Q: An exposed tryptophan sits among the strands of this target, a bacterial cold-shock protein. What does an antibody Fv need to bind there?

Target: MAERETGTVKWFNAGKGYGFIERDNGEGDVFVHYSAINGAGFKTLDEGQRVEFDVVESDKGPQAQDVEALGESVTSFSTGPEDSEEIFSDDTDSVF

Starting Fv: VH: EVQLQQSGAELVRPGALVKLSCKASGFSVSNYFIHWVKQRPEQGLELIGWIHPKYGTIIYDPKFQDKASITADTSSNTAYLQLSSLTSEDTAVYYCARGRRATMDYWGQGTTLTVSS VL: DIKMTQSPSSMSASLGESVTITCKASRDLFSGVSWYQQKPWKSPKTLIYYADELADGVPSRFSGSGSGQDYSLTISSLESDDTATYYCLQASYTPYTFGSGTKLELK

Backbone model:
């Protein structure tokens, strides 16, 4: 029985399509490829975003699968001071 | 312009507790990882830990887990590093830095902490 | 945790030369590497992120390269202002690990 893990996105290089998740269970970090992110459209993750996922082992170490954002997709209204254009321009670009 | 303004130099006695501050301007601390980095005299850089205030995540390097406490106050746009049970090993410059894209893209000017009996 | 072996620990070079500083990791970092310049009494300055991407305002004579476990910083056409200590950082695996630094002196 696969048990879902939770964690926090450390970084995601949308240009290359991968990043790392800090696992809540203390087992270390897990690699995430864009193809493992559930959803339609451009698949990317925001730094600091909470996620749930499965972990599979590989020759290069653990990898995340079936990655889902936890809770609402808050990036659509997360418009801090640095986002001076007042639009949701950053979270759907750069999945390749 | 992105800036991180750190609190002034501290001279403290062994066993004391100190709280260092890092005030951001040009961005909200709630939206970024804020890292703390230690540099002892004539030594390299060591990560202490980081916080992401929006998501409430705080991570420490195991070496600092019993030494450091990292917090943030989003209403004042300020991150804090508290160091306890101070010894001469804690004499160092302490930096805060904004984390982004697997790097620390903006750094504070550093706070010199001297622990002296 | 990840060992970052930075070499050399120090070096001297002439104006106009090219130098390369290396960092070797104990496991694959998937380009989660950055490079910093620190001058005496100053805070570090970011040069390179994601192993090979130049930070804003950094001269193009600085370049990063590498993949897997092996990463390098190259400084071409050395200027006297390049006298500094250089550090790599891995940010793929917690705890993040800095290299031990490379002191560069211009002759």
């Amino acid at each position: 029985m696969a048990e879902r893990e939770t964690g926090t996105v450390k970084w995601f290089n949308a240009g290359k399509g991968y990043g790392f998740i800090e696992r809540d269970n203390g087992e270390g970090d897990v690699f995430v490829h864009y193809s493992a992110i559930n959803g339609a459209g451009f698949k990317t993750l925001d730094e600091g975003q909470r996620v749930e996922f499965d972990v599979v082992e590989s020759d290069k170490g653990p990898q995340a699968q079936d990655v889902e954002a936890l809770g609402e997709s808050v990036t659509s209204f997360s418009t801090g001071p640095e986002d001076s254009e007042e639009i949701f321009s950053d979270d759907t670009d750069s999945v390749f | 312009e992105v800036q991180l303004q750190q609190s002034g130099a501290e001279l403290v006695r062994p066993g004391a507790l100190v709280k260092l501050s890092c005030k951001a301007s040009g961005f909200s601390v709630s939206n970024y990882f804020i890292h703390w980095v230690k540099q002892r005299p004539e030594q390299g850089l060591e990560l202490i830990g980081w916080i992401h205030p929006k998501y409430g995540t705080i991570i420490y390097d195991p070496k600092f887990q019993d030494k450091a406490s990292i917090t943030a106050d989003t209403s004042s746009n300020t991150a804090y590093l508290q160091l306890s049970s101070l010894t001469s090993e804690d004499t160092a410059v302490y930096y805060c830095a904004r984390g982004r894209r697997a790097t620390m893209d903006y750094w504070g000017q550093g706070t010199t902490l001297t622990v002296s009996s | 945790d990840i060992k970052m072996t930075q070499s050399p620990s120090s070096m001297s070079a002439s104006l106009g030369e090219s130098v390369t500083i290396t960092c070797k990791a104990s496991r694959d970092l998937f380009s989660g590497v950055s490079w910093y310049q620190q001058k005496p009494w100053k805070s570090p300055k970011t040069l390179i992120y994601y192993a090979d991407e130049l930070a804003d305002g950094v001269p193009s004579r600085f370049s990063g390269s590498g993949s897997g476990q092996d990463y390098s910083l190259t400084i071409s056409s050395l200027e006297s202002d390049d006298t500094a200590t250089y550090y790599c950082l891995q940010a793929s695996y917690t705890p993040y690990t800095f290299g031990s630094g490379t002191k560069l002196e211009l002759k």

A: We can follow the mutants one by one, comparing each with the reference, the best design so far. Every structure and effect on binding here is a computed estimate, not a measurement. Numbering runs sequentially along each chain.

Q: What does aspartate in place of heavy-chain Asn31, in CDR-H1, do?

A: Computed binding stays about level. Neither side chain has a steady target contact, so the new charge has no evident partner.

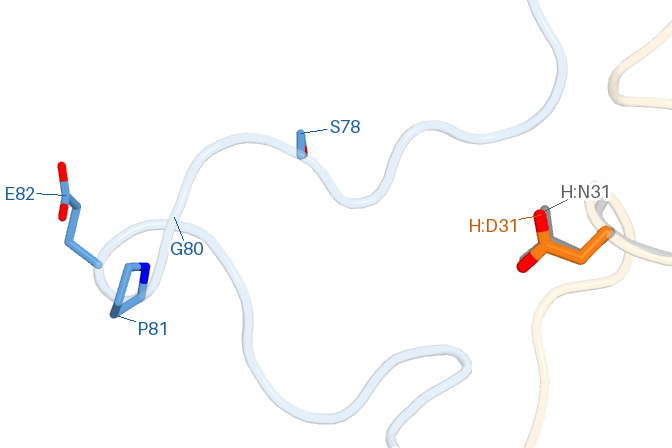
Aspartate in place of heavy-chain Asn31 near target Pro81 and Glu82, with the old side chain gray, the new one orange and target residues blue. Only one of the repeated predictions is pictured each time, with dashes for its possible hydrogen bonds; the description keeps to bonds found in a majority of the models.

Q: And arginine in place of heavy-chain Ser28, in the same loop?

A: Predicted binding hardly moves. Neither residue engages the target steadily. Elsewhere, heavy-chain Tyr55 gains contact with target Arg50 while heavy-chain His52 leaves target Gly48. The starting design remains the reference.

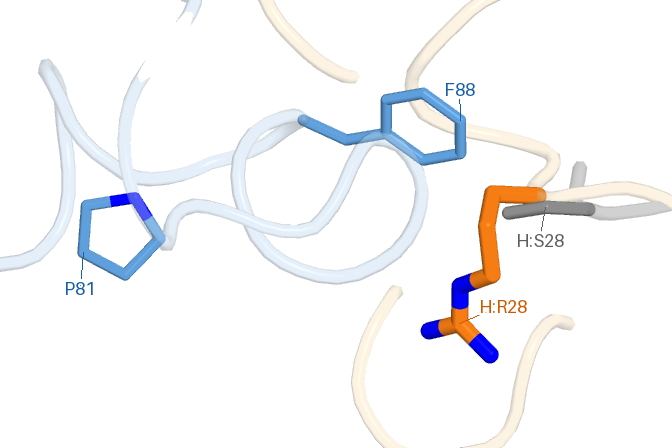
Arginine in place of heavy-chain Ser28, with target Pro81 and Phe88.

Q: What about tyrosine in place of heavy-chain Asn31, with lysine in place of light-chain Asp52 in CDR-L2?

A: This mutant is predicted to bind worse. The tyrosine only grazes target Val74, and the lysine loses the aspartate's faint contact with target Lys16. Reversing the charge near a lysine may hurt, but the substitutions cannot be judged separately.

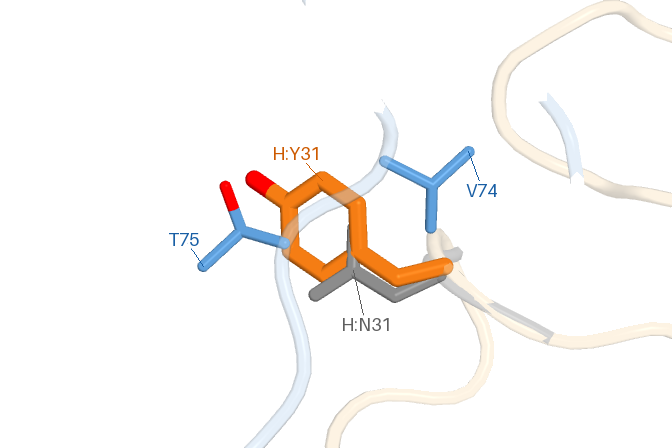
Tyrosine in place of heavy-chain Asn31, with target Val74 and Thr75 and the old binder laid onto the new pose.

Q: Suppose aspartate in place of heavy-chain Asn31 comes with methionine in place of light-chain Ala91, in CDR-L3?

A: Computed binding goes up, and both enter the reference. The aspartate made little difference alone and still lacks a partner, which points to the methionine. It keeps alanine's backbone hydrogen bond to target Trp11, but the pose shifts. Heavy-chain His35 now hydrogen-bonds to target Lys10 and heavy-chain Trp50 rests against that lysine, while a few other contacts go. The longer side chain may reseat the antibody.

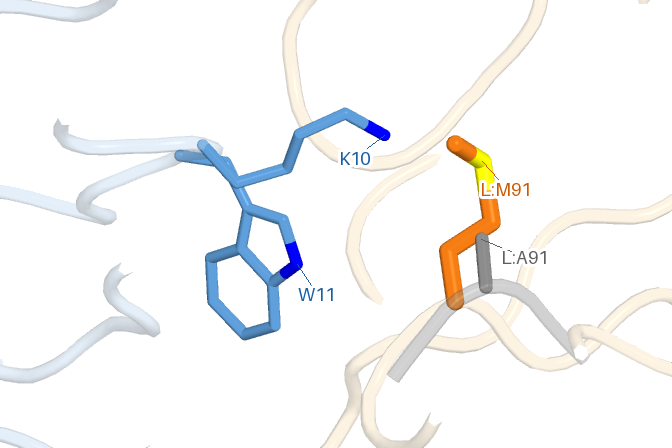
Methionine in place of light-chain Ala91, with target Lys10 and Trp11.

Q: How does tyrosine in place of light-chain Phe30, in CDR-L1, fare?

A: It is predicted to bind about as well, and phenylalanine stays. Both rings lie against target Tyr18, Phe20 and Phe31, with a backbone hydrogen bond to Tyr18. Contact with target Lys60 lapses, but either ring seems to suit this aromatic patch.

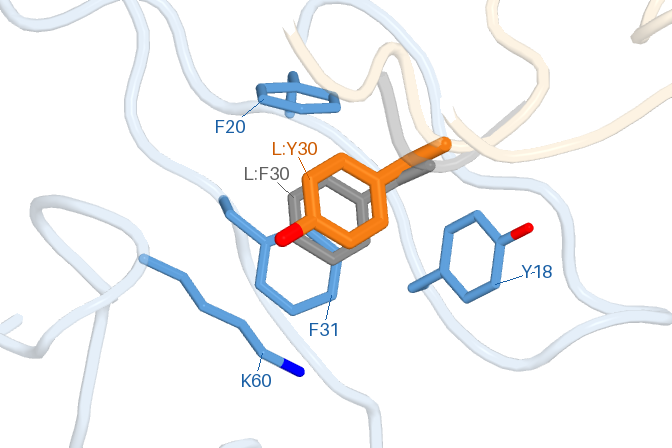
Tyrosine in place of light-chain Phe30, with target Tyr18, Phe20, Phe31 and Lys60.

Q: And serine in place of light-chain Thr94, in CDR-L3?

A: The mutant is predicted to bind better and becomes the reference. Threonine brushes target Gly28 and Asp29, serine only Asp29, and light-chain Asp52 loses a salt bridge to target Lys16. These contacts do not explain the gain, though dropping a methyl group might ease a tight fit.

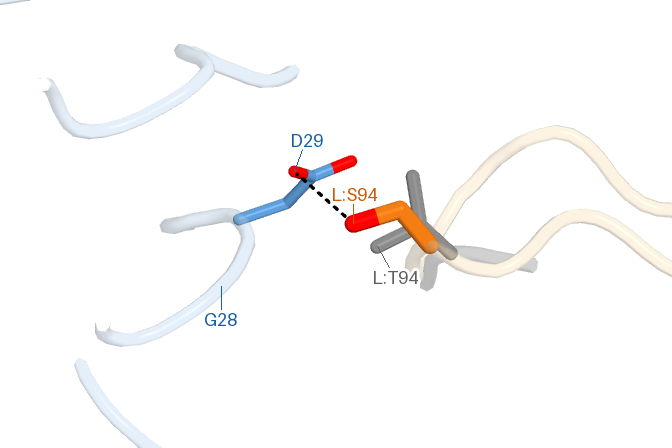
Serine in place of light-chain Thr94, with target Gly28 and Asp29.

Q: What follows from glycine in place of heavy-chain Arg100, in CDR-H3, with alanine in place of light-chain Met91?

A: Computed binding goes down sharply, and no reliable pose emerges. In the reference, the arginine forms a salt bridge with target Glu82 and the methionine's backbone bonds to target Trp11. Glycine removes that charge and may loosen the loop, while alanine undoes an apparent gain, so both could contribute.

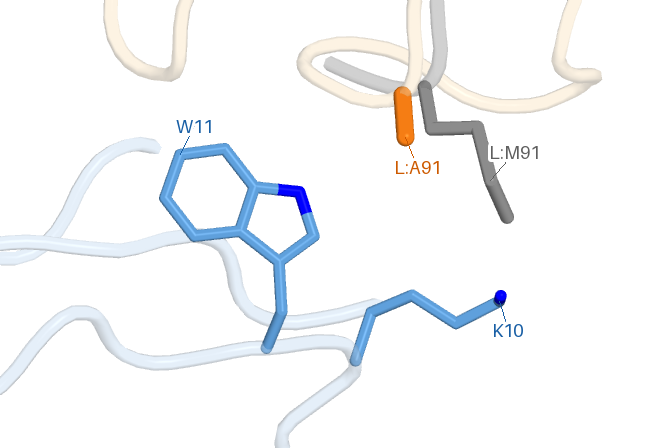
Alanine in place of light-chain Met91, laid onto the earlier design's pose with target Lys10 and Trp11.

Q: What about valine in place of light-chain Gly32, in CDR-L1?

A: This mutant is predicted to bind far worse, and its placement is uncertain. The glycine just reaches target Trp11. A branched side chain may crowd that ring or distort the loop.

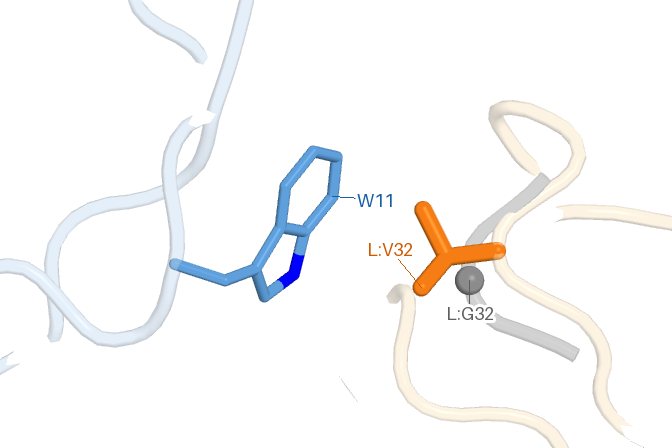
Valine in place of light-chain Gly32, with target Trp11.

Q: And glutamate in place of light-chain Ser94?

A: Computed binding goes down. Where serine lightly meets target Asp29, glutamate bonds to it through the backbone and presses against target Glu22. Its negative charge lies near both acids, and repulsion probably outweighs the added contact.

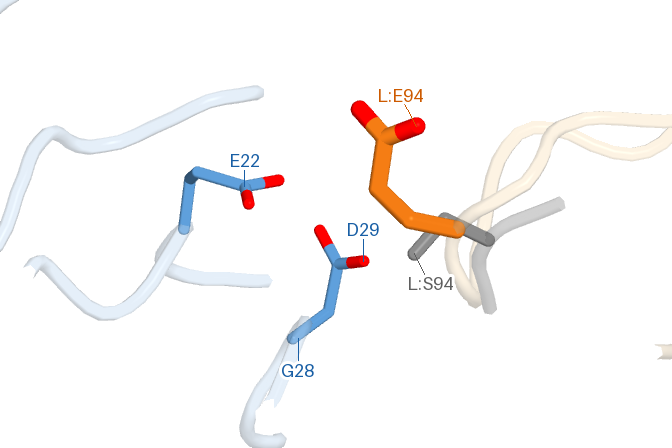
Glutamate in place of light-chain Ser94, with target Glu22, Gly28 and Asp29.

Q: What happens with glutamine in place of both light-chain Arg27 and Asp28, in CDR-L1?

A: Predicted binding falls steeply. The arginine skims target Lys60 and Gly61, and the aspartate forms a salt bridge with Lys60. Neither glutamine holds a contact, the pose shifts, and light-chain Phe30 also leaves that lysine. The lost charge pair is a plausible cause, though it is not isolated.

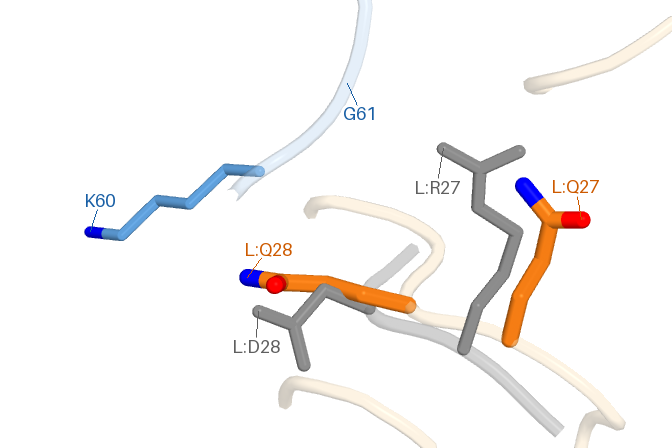
Glutamines in place of light-chain Arg27 and Asp28, with target Lys60 and Gly61.

Q: Take arginine in place of heavy-chain Trp50, in CDR-H2, with threonine in place of heavy-chain Ala102, in CDR-H3.

A: The pair is predicted to bind much worse. Tryptophan lies against target Lys10 and Glu22. Arginine forms a salt bridge with Glu22 but brings positive charge beside Lys10, which loses its contacts with heavy-chain Phe33 and His35. Threonine meets target Trp11 as alanine does, so repulsion looks the likelier cause, though threonine may contribute.

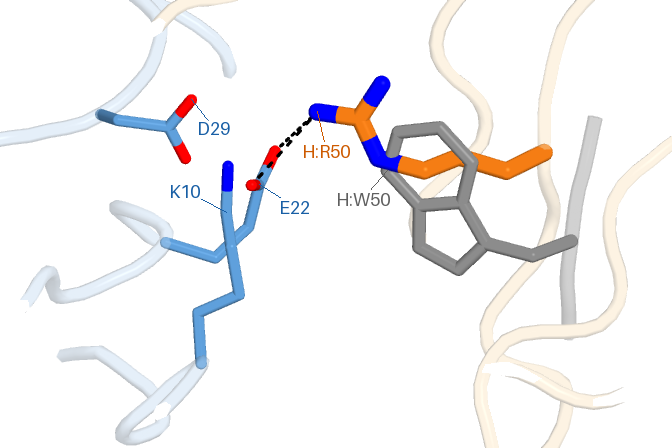
Arginine in place of heavy-chain Trp50, with target Lys10, Glu22 and Asp29.

Q: What does alanine in place of light-chain Phe30 do?

A: Computed binding goes down. The backbone bond to target Tyr18 and contact with target Phe20 survive, but target Phe31, Lys60, Val95 and Phe96 fall out of reach, and the pose shifts. Since tyrosine is tolerated, the patch appears to favor a large ring.

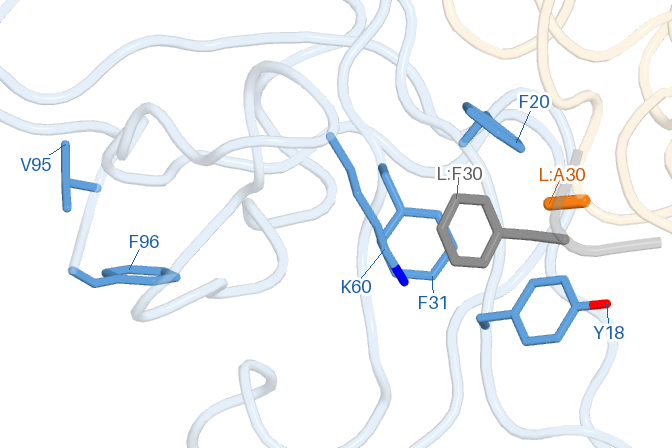
Alanine in place of light-chain Phe30, with target Tyr18, Phe20, Phe31, Lys60, Val95 and Phe96.

Q: And alanine in place of heavy-chain Gly99, in CDR-H3?

A: Computed binding is essentially unchanged, so glycine stays. Both residues graze target Glu47. The pose shifts, with heavy-chain Phe33 trading target Gly48 for Thr8, but the methyl group seems to be accommodated.

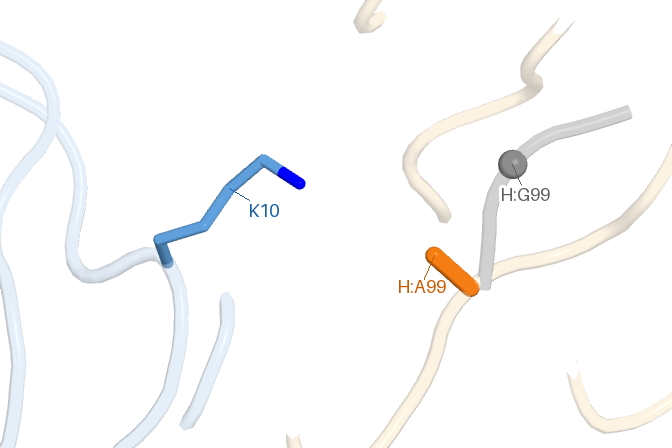
Alanine in place of heavy-chain Gly99, with target Lys10.

Q: How about leucine in place of light-chain Ser94?

A: It is predicted to bind far worse. Leucine sits against target Gly28 and Asp29, making more contact than serine but putting hydrophobic bulk beside an acid. With threonine and glutamate also trailing serine, this spot seems to prefer something small and polar.

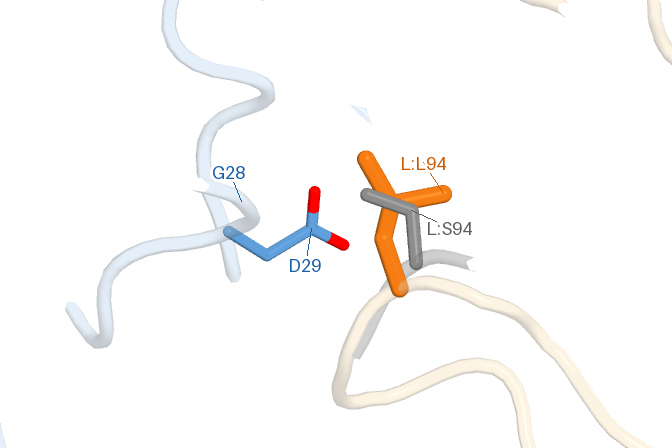
Leucine in place of light-chain Ser94, with target Gly28 and Asp29.

Q: What about threonine in place of light-chain Ser92, with aspartate in place of light-chain Tyr96, both in CDR-L3?

A: Computed binding goes up, making this the new reference. Threonine keeps serine's contact with target Phe20, adds target Trp11 and bonds through its backbone to target Lys10. Aspartate exchanges tyrosine's packing on Lys10 and hydrogen bond to target Asp29 for a salt bridge with Lys10. Light-chain Met91 and Ser94 also gain hydrogen bonds to that lysine, as heavy-chain His35 and Trp50 release it. This polar network plausibly suits the charged amine, but neither substitution can take sole credit.

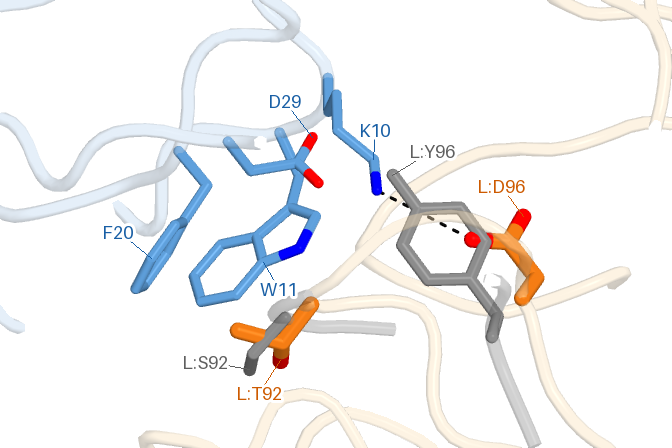
Threonine in place of light-chain Ser92 and aspartate in place of light-chain Tyr96, with target Lys10, Trp11, Phe20 and Asp29.

Q: And alanine in place of heavy-chain Ser30, in CDR-H1, with leucine in place of heavy-chain Ile58, in CDR-H2?

A: Predicted binding holds steady, and neither is kept. Neither position has a lasting target contact before or after, although nearby CDR-H2 contacts rearrange.

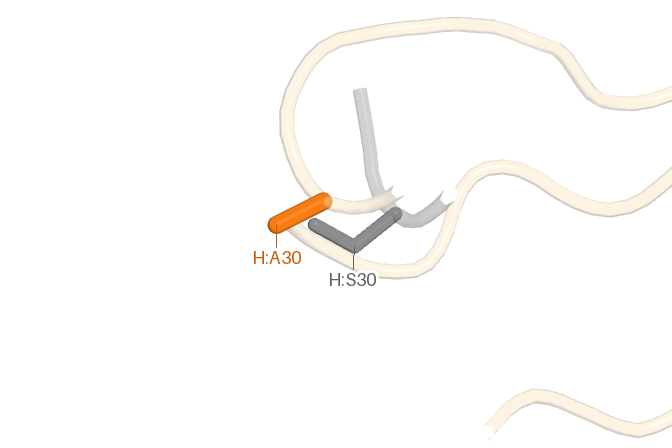
Alanine in place of heavy-chain Ser30, with no target residue close enough to draw.

Q: What comes of asparagine in place of heavy-chain Arg101, in CDR-H3, with phenylalanine in place of light-chain Ser31, in CDR-L1?

A: Computed binding goes down a long way, leaving no trustworthy pose. In the reference, the arginine's backbone bonds to target Glu47 and the serine brushes target Tyr18. Losing positive charge near an acid or crowding the aromatic patch could each be responsible.

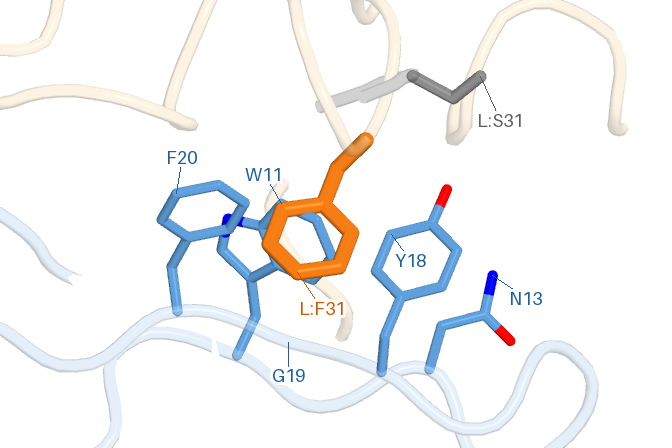
Phenylalanine in place of light-chain Ser31, laid onto the earlier design's pose with target Trp11, Asn13, Tyr18 and Phe20.

Q: And isoleucine in place of heavy-chain Phe33, in CDR-H1, with phenylalanine in place of light-chain Tyr50, in CDR-L2?

A: The mutant is predicted to bind about equally, so the reference stands. Isoleucine keeps contact with target Glu47 but loses Lys10 and Gly48, perhaps offset by heavy-chain Trp50 reaching target Thr8 and Gly48. The new phenylalanine meets target Trp11 and Asn13 as tyrosine does, suggesting the hydroxyl is dispensable.

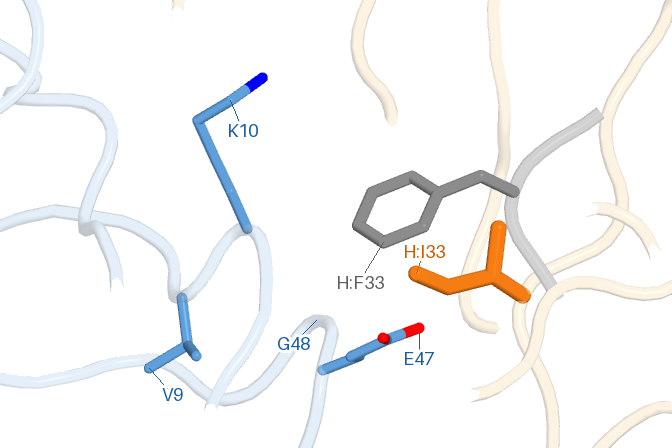
Isoleucine in place of heavy-chain Phe33, with target Val9, Lys10, Glu47 and Gly48.

Q: Which design comes out best overall?

A: The one with heavy-chain Asp31 and light-chain Met91, Thr92, Ser94 and Asp96. It is predicted to bind far better than the start, with a confidently modelled interface.

Final Fv: VH: EVQLQQSGAELVRPGALVKLSCKASGFSVSDYFIHWVKQRPEQGLELIGWIHPKYGTIIYDPKFQDKASITADTSSNTAYLQLSSLTSEDTAVYYCARGRRATMDYWGQGTTLTVSS VL: DIKMTQSPSSMSASLGESVTITCKASRDLFSGVSWYQQKPWKSPKTLIYYADELADGVPSRFSGSGSGQDYSLTISSLESDDTATYYCLQMTYSPDTFGSGTKLELK

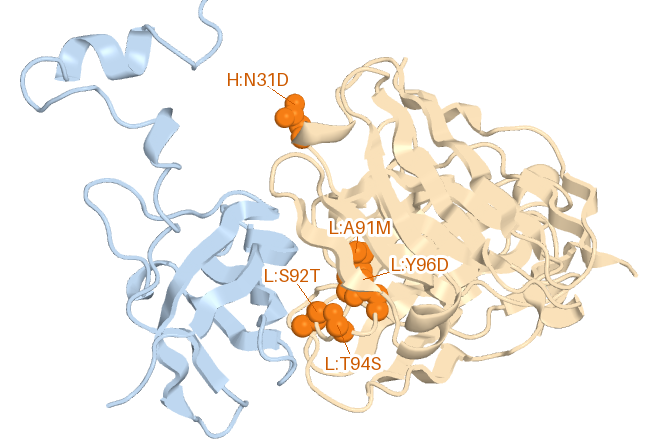
The whole final complex, with the target pale blue, the binder pale orange and side chains that differ from the start as orange spheres.

Q: So what does this target want from a binder?

A: The predictions favor a CDR-L3 gathered around target Lys10 and Trp11, with light-chain Met91, Thr92 and Asp96 supplying backbone hydrogen bonds and a salt bridge. Light-chain position 94, beside target Glu22 and Asp29, does best with a small, uncharged polar side chain. They also favor an aromatic ring at light-chain position 30 against target Tyr18, Phe20 and Phe31, and keeping the ring at light-chain position 50 against target Trp11. Heavy-chain Phe33, His52, Tyr55 and Arg101 cover the edge around target Glu47 and Gly48, with some room for variation at position 33.

The predictions disfavor bulk at light-chain position 32, and an acid or hydrophobic bulk at light-chain position 94. Less certainly, because the evidence comes from paired substitutions, they argue against positive charge beside target Lys10, a large ring at light-chain position 31, and removing the charges of light-chain Arg27 and Asp28 or heavy-chain Arg100 and Arg101.